# Editing a nanobody against an iron-dicitrate sensor

The target is the Fe2+-dicitrate sensor, a membrane protein from Cupriavidus basilensis, and the sequence shown may be a single domain. The site spans several strands and nearby loops.

Target sequence: MRADYRTATGEQRRLALADDVTVELNTRTSIAVRAGAGRMQGIDLIAGEAAVDTLHAPRPFAVVAGPGRAFAQSARFEVRMTPAGVCVTCVEGAVQVAHATGTATLNARQQLTYDSEALGHIVSVDPTWMPVWRDGYLRFSETPLRDVVDEINRYRPGRVVLLDKQVAARRVTGRFQIRALDKAIAQMQRSLGLEVRALPGGIVLLS

Starting nanobody: QVQLQESGGGLVQAGGSLRLSCAASGNISGIYIMGWYRQAPGKEREFVAAIISNGIPFYADSVKGRFTISRDNAKNTVYLQMNSLKPEDTAVYYCASDNPDYWGQGTQVTVSS

Modelled complex:
Amino acid sequence: MRADYRTATGEQRRLALADDVTVELNTRTSIAVRAGAGRMQGIDLIAGEAAVDTLHAPRPFAVVAGPGRAFAQSARFEVRMTPAGVCVTCVEGAVQVAHATGTATLNARQQLTYDSEALGHIVSVDPTWMPVWRDGYLRFSETPLRDVVDEINRYRPGRVVLLDKQVAARRVTGRFQIRALDKAIAQMQRSLGLEVRALPGGIVLLS
Amino acid sequence: QVQLQESGGGLVQAGGSLRLSCAASGNISGIYIMGWYRQAPGKEREFVAAIISNGIPFYADSVKGRFTISRDNAKNTVYLQMNSLKPEDTAVYYCASDNPDYWGQGTQVTVSS
Repeated sequence: MRADYRTATGEQRRLALADDVTVELNTRTSIAVRAGAGRMQGIDLIAGEAAVDTLHAPRPFAVVAGPGRAFAQSARFEVRMTPAGVCVTCVEGAVQVAHATGTATLNARQQLTYDSEALGHIVSVDPTWMPVWRDGYLRFSETPLRDVVDEINRYRPGRVVLLDKQVAARRVTGRFQIRALDKAIAQMQRSLGLEVRALPGGIVLLS
Repeated sequence: QVQLQESGGGLVQAGGSLRLSCAASGNISGIYIMGWYRQAPGKEREFVAAIISNGIPFYADSVKGRFTISRDNAKNTVYLQMNSLKPEDTAVYYCASDNPDYWGQGTQVTVSS
């Protein structure tokens, strides 16, 4: 499937679509627009993560992502493709998630993940965990360093590598600017007592 | 492939009612939402109503409160009950699925003043 819009590593992009729908693309995201009169408006999320605002849309909007679909007419929601599956988060309003194995309704602050086999369980999202990438930040709360590094690697060219599995379990709480992730790495290095080794190509080893 | 067959169109006086039906046949396993669109002469096709397989409906503002969409999953059929019809509801009404995109041939609804 060919993308109509793409974002580079670390890039965010805001799109105004027809019918008062806005879509914000996060890092490394590709979408194809389902446009045209006489069809449900929507996007195919080919890769990455998108935030969708349909609060004032006159008709339902669809996000097709892998084996499932999210439908909303008056909602704010986010869809993220991950190695574990497709994660749908409702911020405001309600989102209908359809899958071959069933359907689910997500209300505000609810989330589920689906893959090719199953529609996962609905879970509640803590307000303090709510993603802030649209504001230019990453936020972590008691998050294992391995997951923090994985998140940083979504936004930063090159690659941060954890060499020590003991350090990988250390917990991180904080907020980091997406445009200043090398500063975030230095801050974590100092606070956790890590060694840092920079290699060519933006590769950073942490131990 | 999927075939969508509309029925129930006709001529009705303003304030009257009609009920449209759309039967889906063929390989329908991947269809999660079905709905109705309409096209008046010289205008773009516009959304009217849609319903998800779990029964949750969506409506255009122009028909909310007057039209009711429903479905019978055992028959793979979607219905549009149109009440309090107005001359501006005059159009060809198309049954459609979204993702994948299938369309019926349309049924004419004419509302006389």

Target strands supply R69, F71, A94, Q96, A98, T103 and T105, while loops add G38, M40, R59, P60 and Q73. Numbering runs sequentially along each chain rather than following an antibody scheme. All structures and outcomes here are computed, not measured.

## Round 1

What happens when the starting nanobody receives I56->M and F58->Y in CDR2, plus N99->Y in CDR3?

It is predicted to bind much worse. Originally, binder I56 rests on target Q96, binder F58 meets target P60 and Q73, and binder N99 grazes target R34, V64 and R69. The variant has no reliable pose, so the cause is unclear. The start remains the running best.

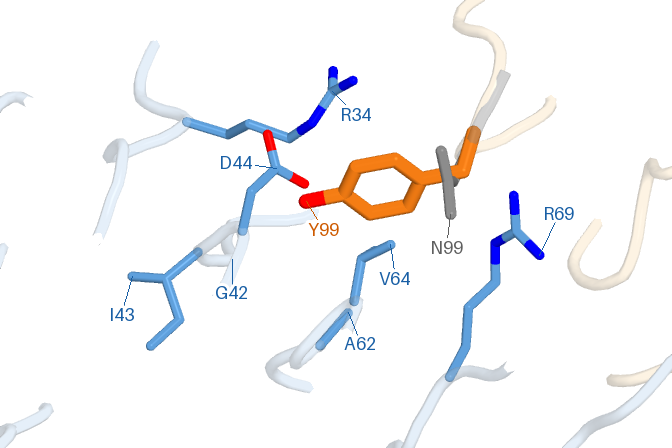
N99->Y is shown near target R34, V64 and R69, with the old side chain gray, the new one orange and target residues blue. These views use one predicted model apiece and draw its polar contacts as dashes; the text counts only contacts that most of the models share.

## Round 2

How does I52->F in CDR2 fare alongside N99->D?

The pair is expected to enhance affinity. Binder F52 keeps isoleucine's contacts with target F71 and Q96 and adds A98 and T103, although binder N54 stops packing against that threonine. Binder D99 forms a salt bridge with target R34. Either the broader ring or the charge pairing could be responsible, and both edits enter the running best.

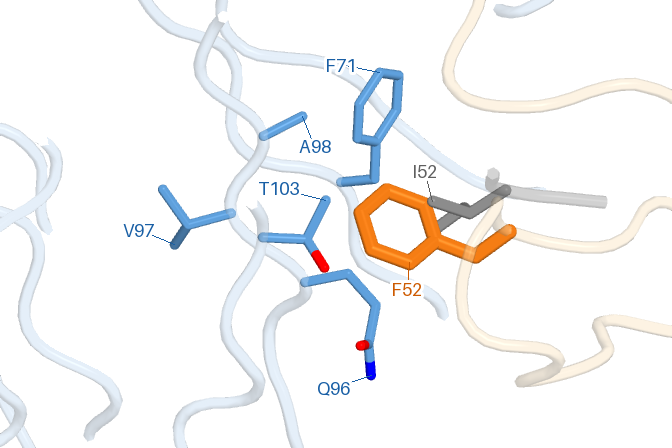
I52->F is shown with target F71, Q96, A98 and T103.

## Round 3

What does Y59->L do in CDR2?

Predicted binding is about the same. Both residues hydrogen-bond to target Q73 through their backbone, which probably explains why the swap matters little. The running best keeps Y59.

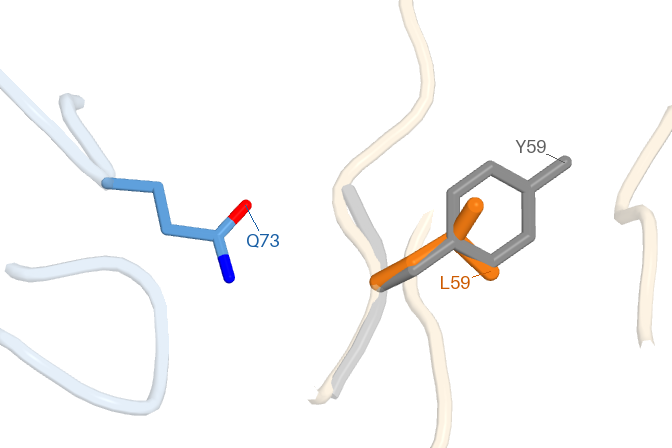
Y59->L appears beside target Q73.

## Round 4

What follows from combining F58->N with D99->Y?

These edits are expected to reduce affinity sharply, and neither is kept. They remove the ring lying against target P60 and Q73 and the charge paired with target R34. Either loss could matter, but no dependable pose emerges to show replacement contacts.

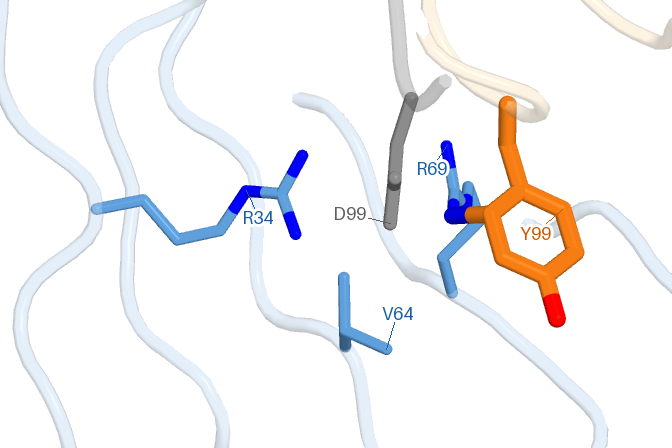
D99->Y is shown near target R34, V64 and R69.

## Round 5

How does the design respond to I33->F in CDR1?

It is predicted to bind worse. Binder I33 sits against target M40 and F71, and phenylalanine keeps both while reaching target P60. The contacts do not explain the decline, though the rigid ring may fit less comfortably. I33 stays.

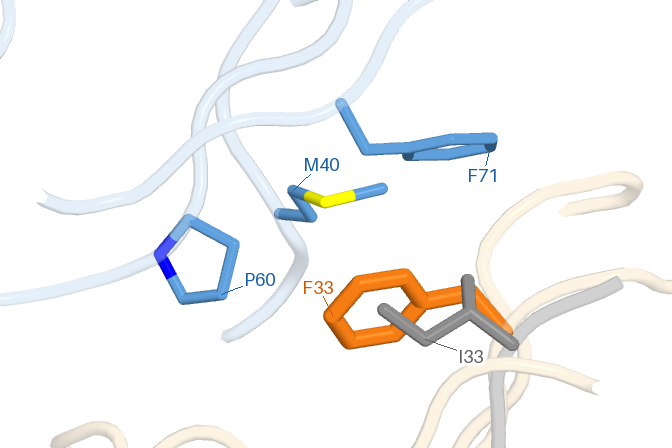
I33->F appears among target M40, P60 and F71.

## Round 6

What is the effect of I56->F?

The variant is predicted to bind better and becomes the running best. Both side chains lie against target Q96, and nearby binder F58 now also reaches target A72. A flat ring may cover the glutamine and its strand more effectively than a branched chain.

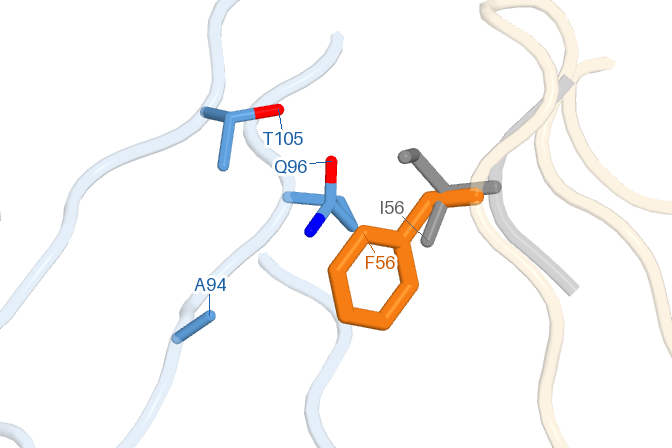
I56->F is shown with target A94, Q96 and T105.

## Round 7

What comes of pairing F56->M with F58->Y?

Much worse binding is predicted, so both edits are dropped. Beforehand, binder F56 contacts target Q96, and binder F58 contacts target P60, A72 and Q73. Afterward, the nanobody cannot be placed with confidence. M56 and Y58 also occur together in round 1, and neither round separates their effects.

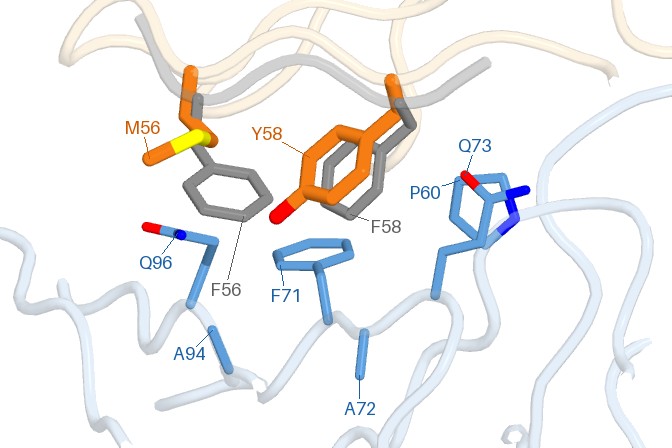
F58->Y and F56->M are shown near target P60, A72, Q73 and Q96.

## Round 8

How does A96->W in CDR3 play out?

It is expected to reduce affinity greatly. The alanine has no consistent target contact, whereas tryptophan reaches target M40. That gain does not account for the result, although the added bulk might disturb its surroundings. The running best retains alanine.

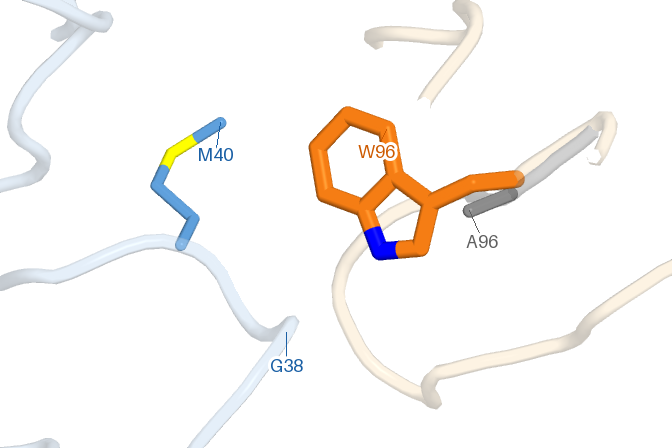
A96->W appears beside target G38 and M40.

## Round 9

What happens when F58->Y and A96->W come with P100->R in CDR3?

Together they are expected to enhance affinity, and all three join the running best. Binder Y58 keeps target P60 and Q73, loses A72, and gains packing and a hydrogen bond with target Q96, plausibly through its hydroxyl. Binder W96 again meets target M40, now also hydrogen-bonding to the backbone of target G38. Binder R100, like the proline, makes no lasting contact.

Elsewhere, binder F56 gains target T105, and binder D98 forms a salt bridge with target R69. Hydrogen bonds disappear between binder Y32 and the target H99 backbone, and between binder N54 and target Q96.

Y58 and W96 both appear in earlier setbacks, so context seems to matter. Replacing proline may let CDR3 accommodate tryptophan, but no variant isolates that edit.

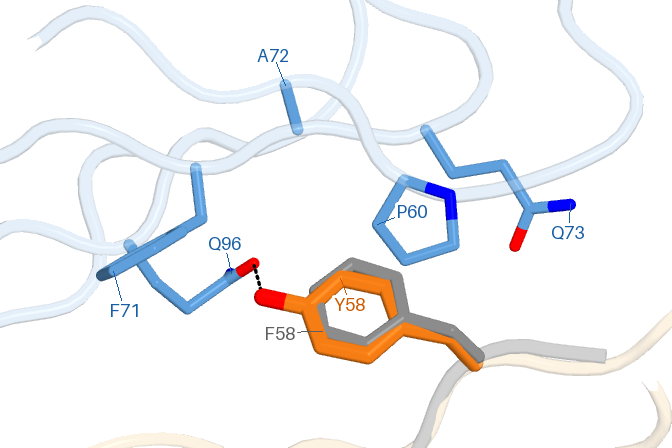
F58->Y is shown with target P60, Q73 and Q96.

## Round 10

What does F56->I do in this setting?

The design is predicted to bind far worse. Phenylalanine covers target A94, Q96 and T105, while isoleucine only brushes the last two. Binder Y58 also loses target Q96, and binder Y59 loses its bond to target Q73. New contacts from binder Y32, N54 and D98 apparently do not compensate. As in round 6, the ring seems to support neighboring CDR2 contacts, and F56 stays.

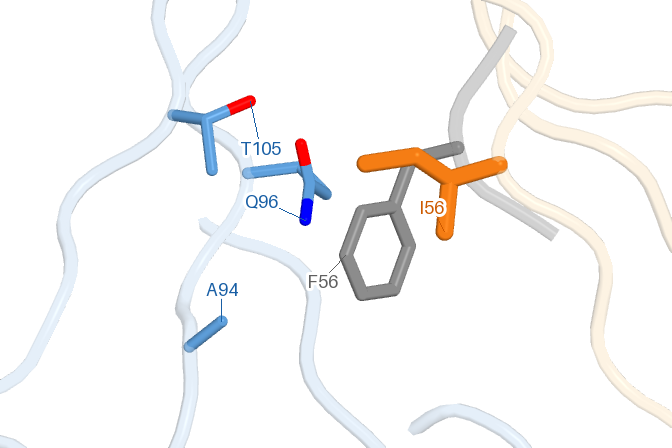
F56->I appears with target A94, Q96 and T105.

## Round 11

How do F52->V and N54->I fare together in CDR2?

They are expected to reduce affinity substantially and are discarded. Valine is much smaller than the ring spanning target F71, Q96, A98 and T103, and isoleucine's side chain cannot make a hydrogen bond like asparagine's to target T105. With no trustworthy pose, either explanation remains an inference.

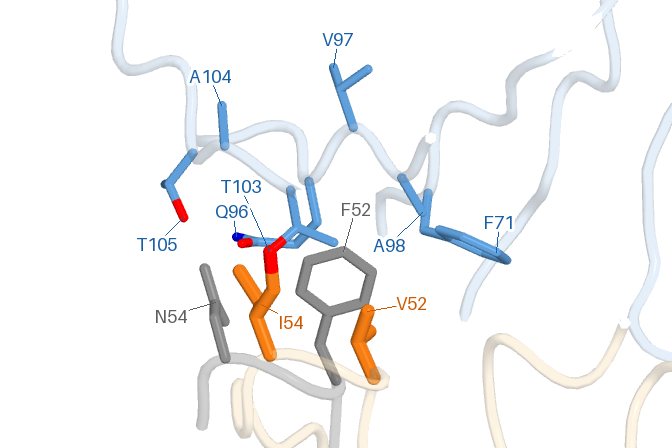
F52->V and N54->I are shown near target F71, Q96, A98, T103 and T105.

## Round 12

What results from Y58->I?

This edit is predicted to make binding much worse. Tyrosine lies against target P60, Q73 and Q96 and hydrogen-bonds to the last. Isoleucine offers neither ring nor hydroxyl, which may be why the variant finds no convincing placement. Y58 is retained.

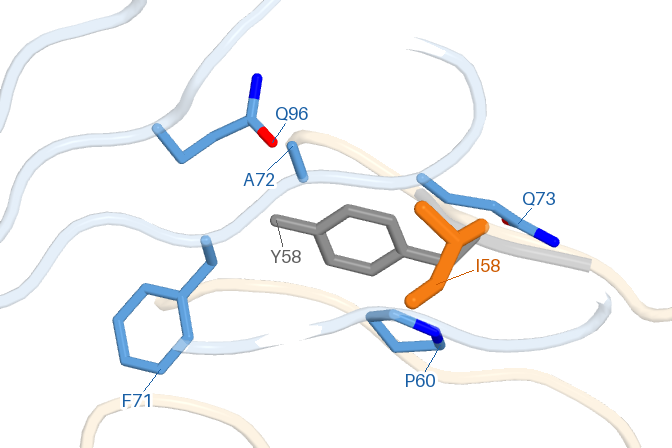
Y58->I is shown near target P60, Q73 and Q96, with the variant laid onto the earlier design's pose.

## Round 13

What is the outcome of W96->F with D99->E?

The pair is expected to reduce affinity and is not carried forward. Phenylalanine loses tryptophan's hydrogen bond to target G38 and only skims target M40. Neither acid at binder position 99 holds a steady contact, so the smaller ring is the likelier cause, though it is not tested alone.

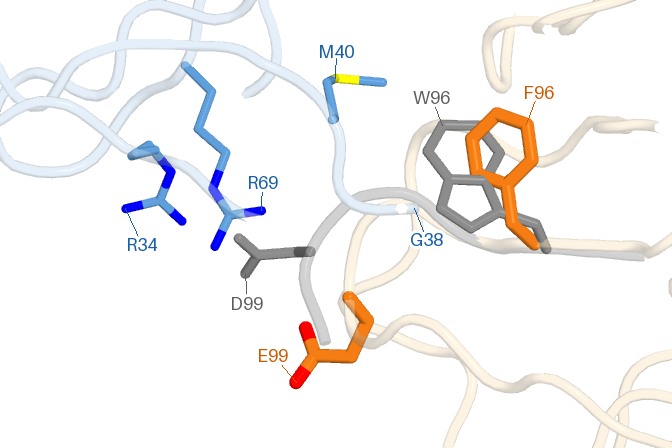
W96->F and D99->E appear with target R34, G38, M40 and R69.

## Round 14

What happens with Y32->G in CDR1, together with F52->A and D99->N?

Far worse binding is predicted, leaving the running best unchanged. Binder Y32 and F52 both lean on target F71 and A98, with F52 extending to target Q96 and T103, while binder D99 has no stable partner. The variant yields no reliable pose, plausibly because removing both rings uncovers this patch.

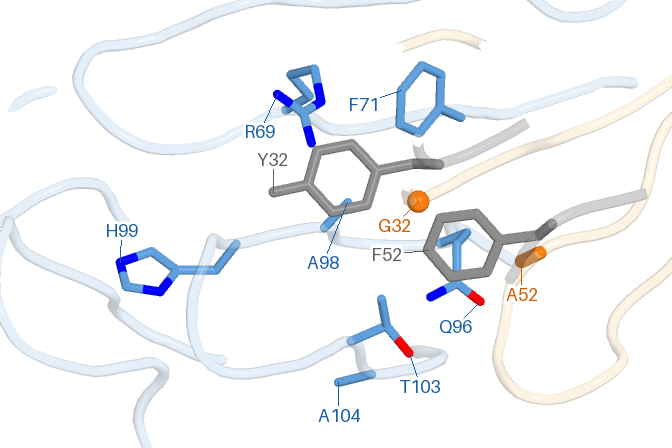
F52->A and Y32->G are shown near target F71, Q96, A98 and T103.

## Round 15

What does D99->N do by itself?

Expected affinity is essentially unchanged, and D99 stays. Aspartate has no persistent contact here, and asparagine merely grazes target R69. This points to the loss of one or both rings as the problem in round 14.

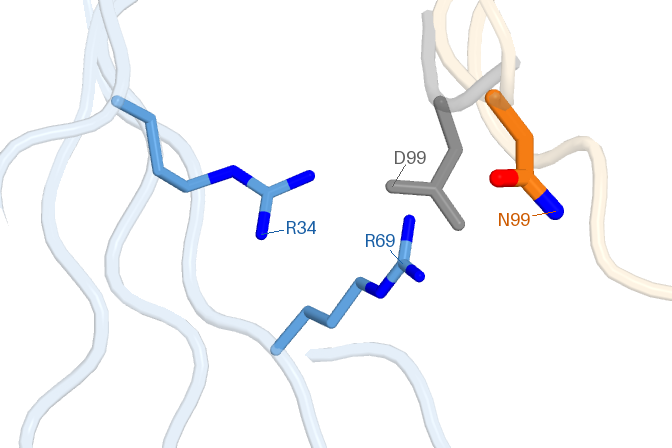
D99->N appears near target R34 and R69.

## What this target wants

The overall best is the round 9 design, which is predicted to bind far better than the start and has a confidently modelled interface. It carries I52->F, I56->F, F58->Y, A96->W, N99->D and P100->R.

Final nanobody: QVQLQESGGGLVQAGGSLRLSCAASGNISGIYIMGWYRQAPGKEREFVAAIFSNGFPYYADSVKGRFTISRDNAKNTVYLQMNSLKPEDTAVYYCWSDDRDYWGQGTQVTVSS

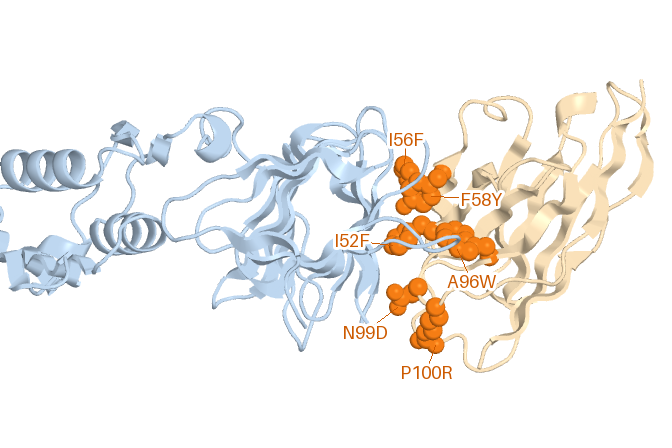
The final complex is shown with the target pale blue, the binder pale orange and side chains that differ from the start as orange spheres.

The predictions favor an aromatic CDR2 across the target's strands: binder F52 over target F71 and A98, binder F56 over target A94, Q96 and T105, and binder Y58 hydrogen-bonded to target Q96. Single edits support positions 56 and 58 most directly. In CDR1, Y32 and I33 both meet target F71, with isoleucine preferred to phenylalanine at 33.

At the target's G38 and M40 loop, they favor binder W96, a large ring that can donate a hydrogen bond, but only as tested alongside Y58 and R100. Polar contacts complete the interface, including binder N54 with target T105 and binder D98 with target R69. Binder position 59 tolerates leucine, and 99 tolerates asparagine.

The predictions argue against replacing the CDR2 rings with smaller or nonaromatic side chains, and against adding bulk merely to gain a contact, as with I33->F or A96->W alone.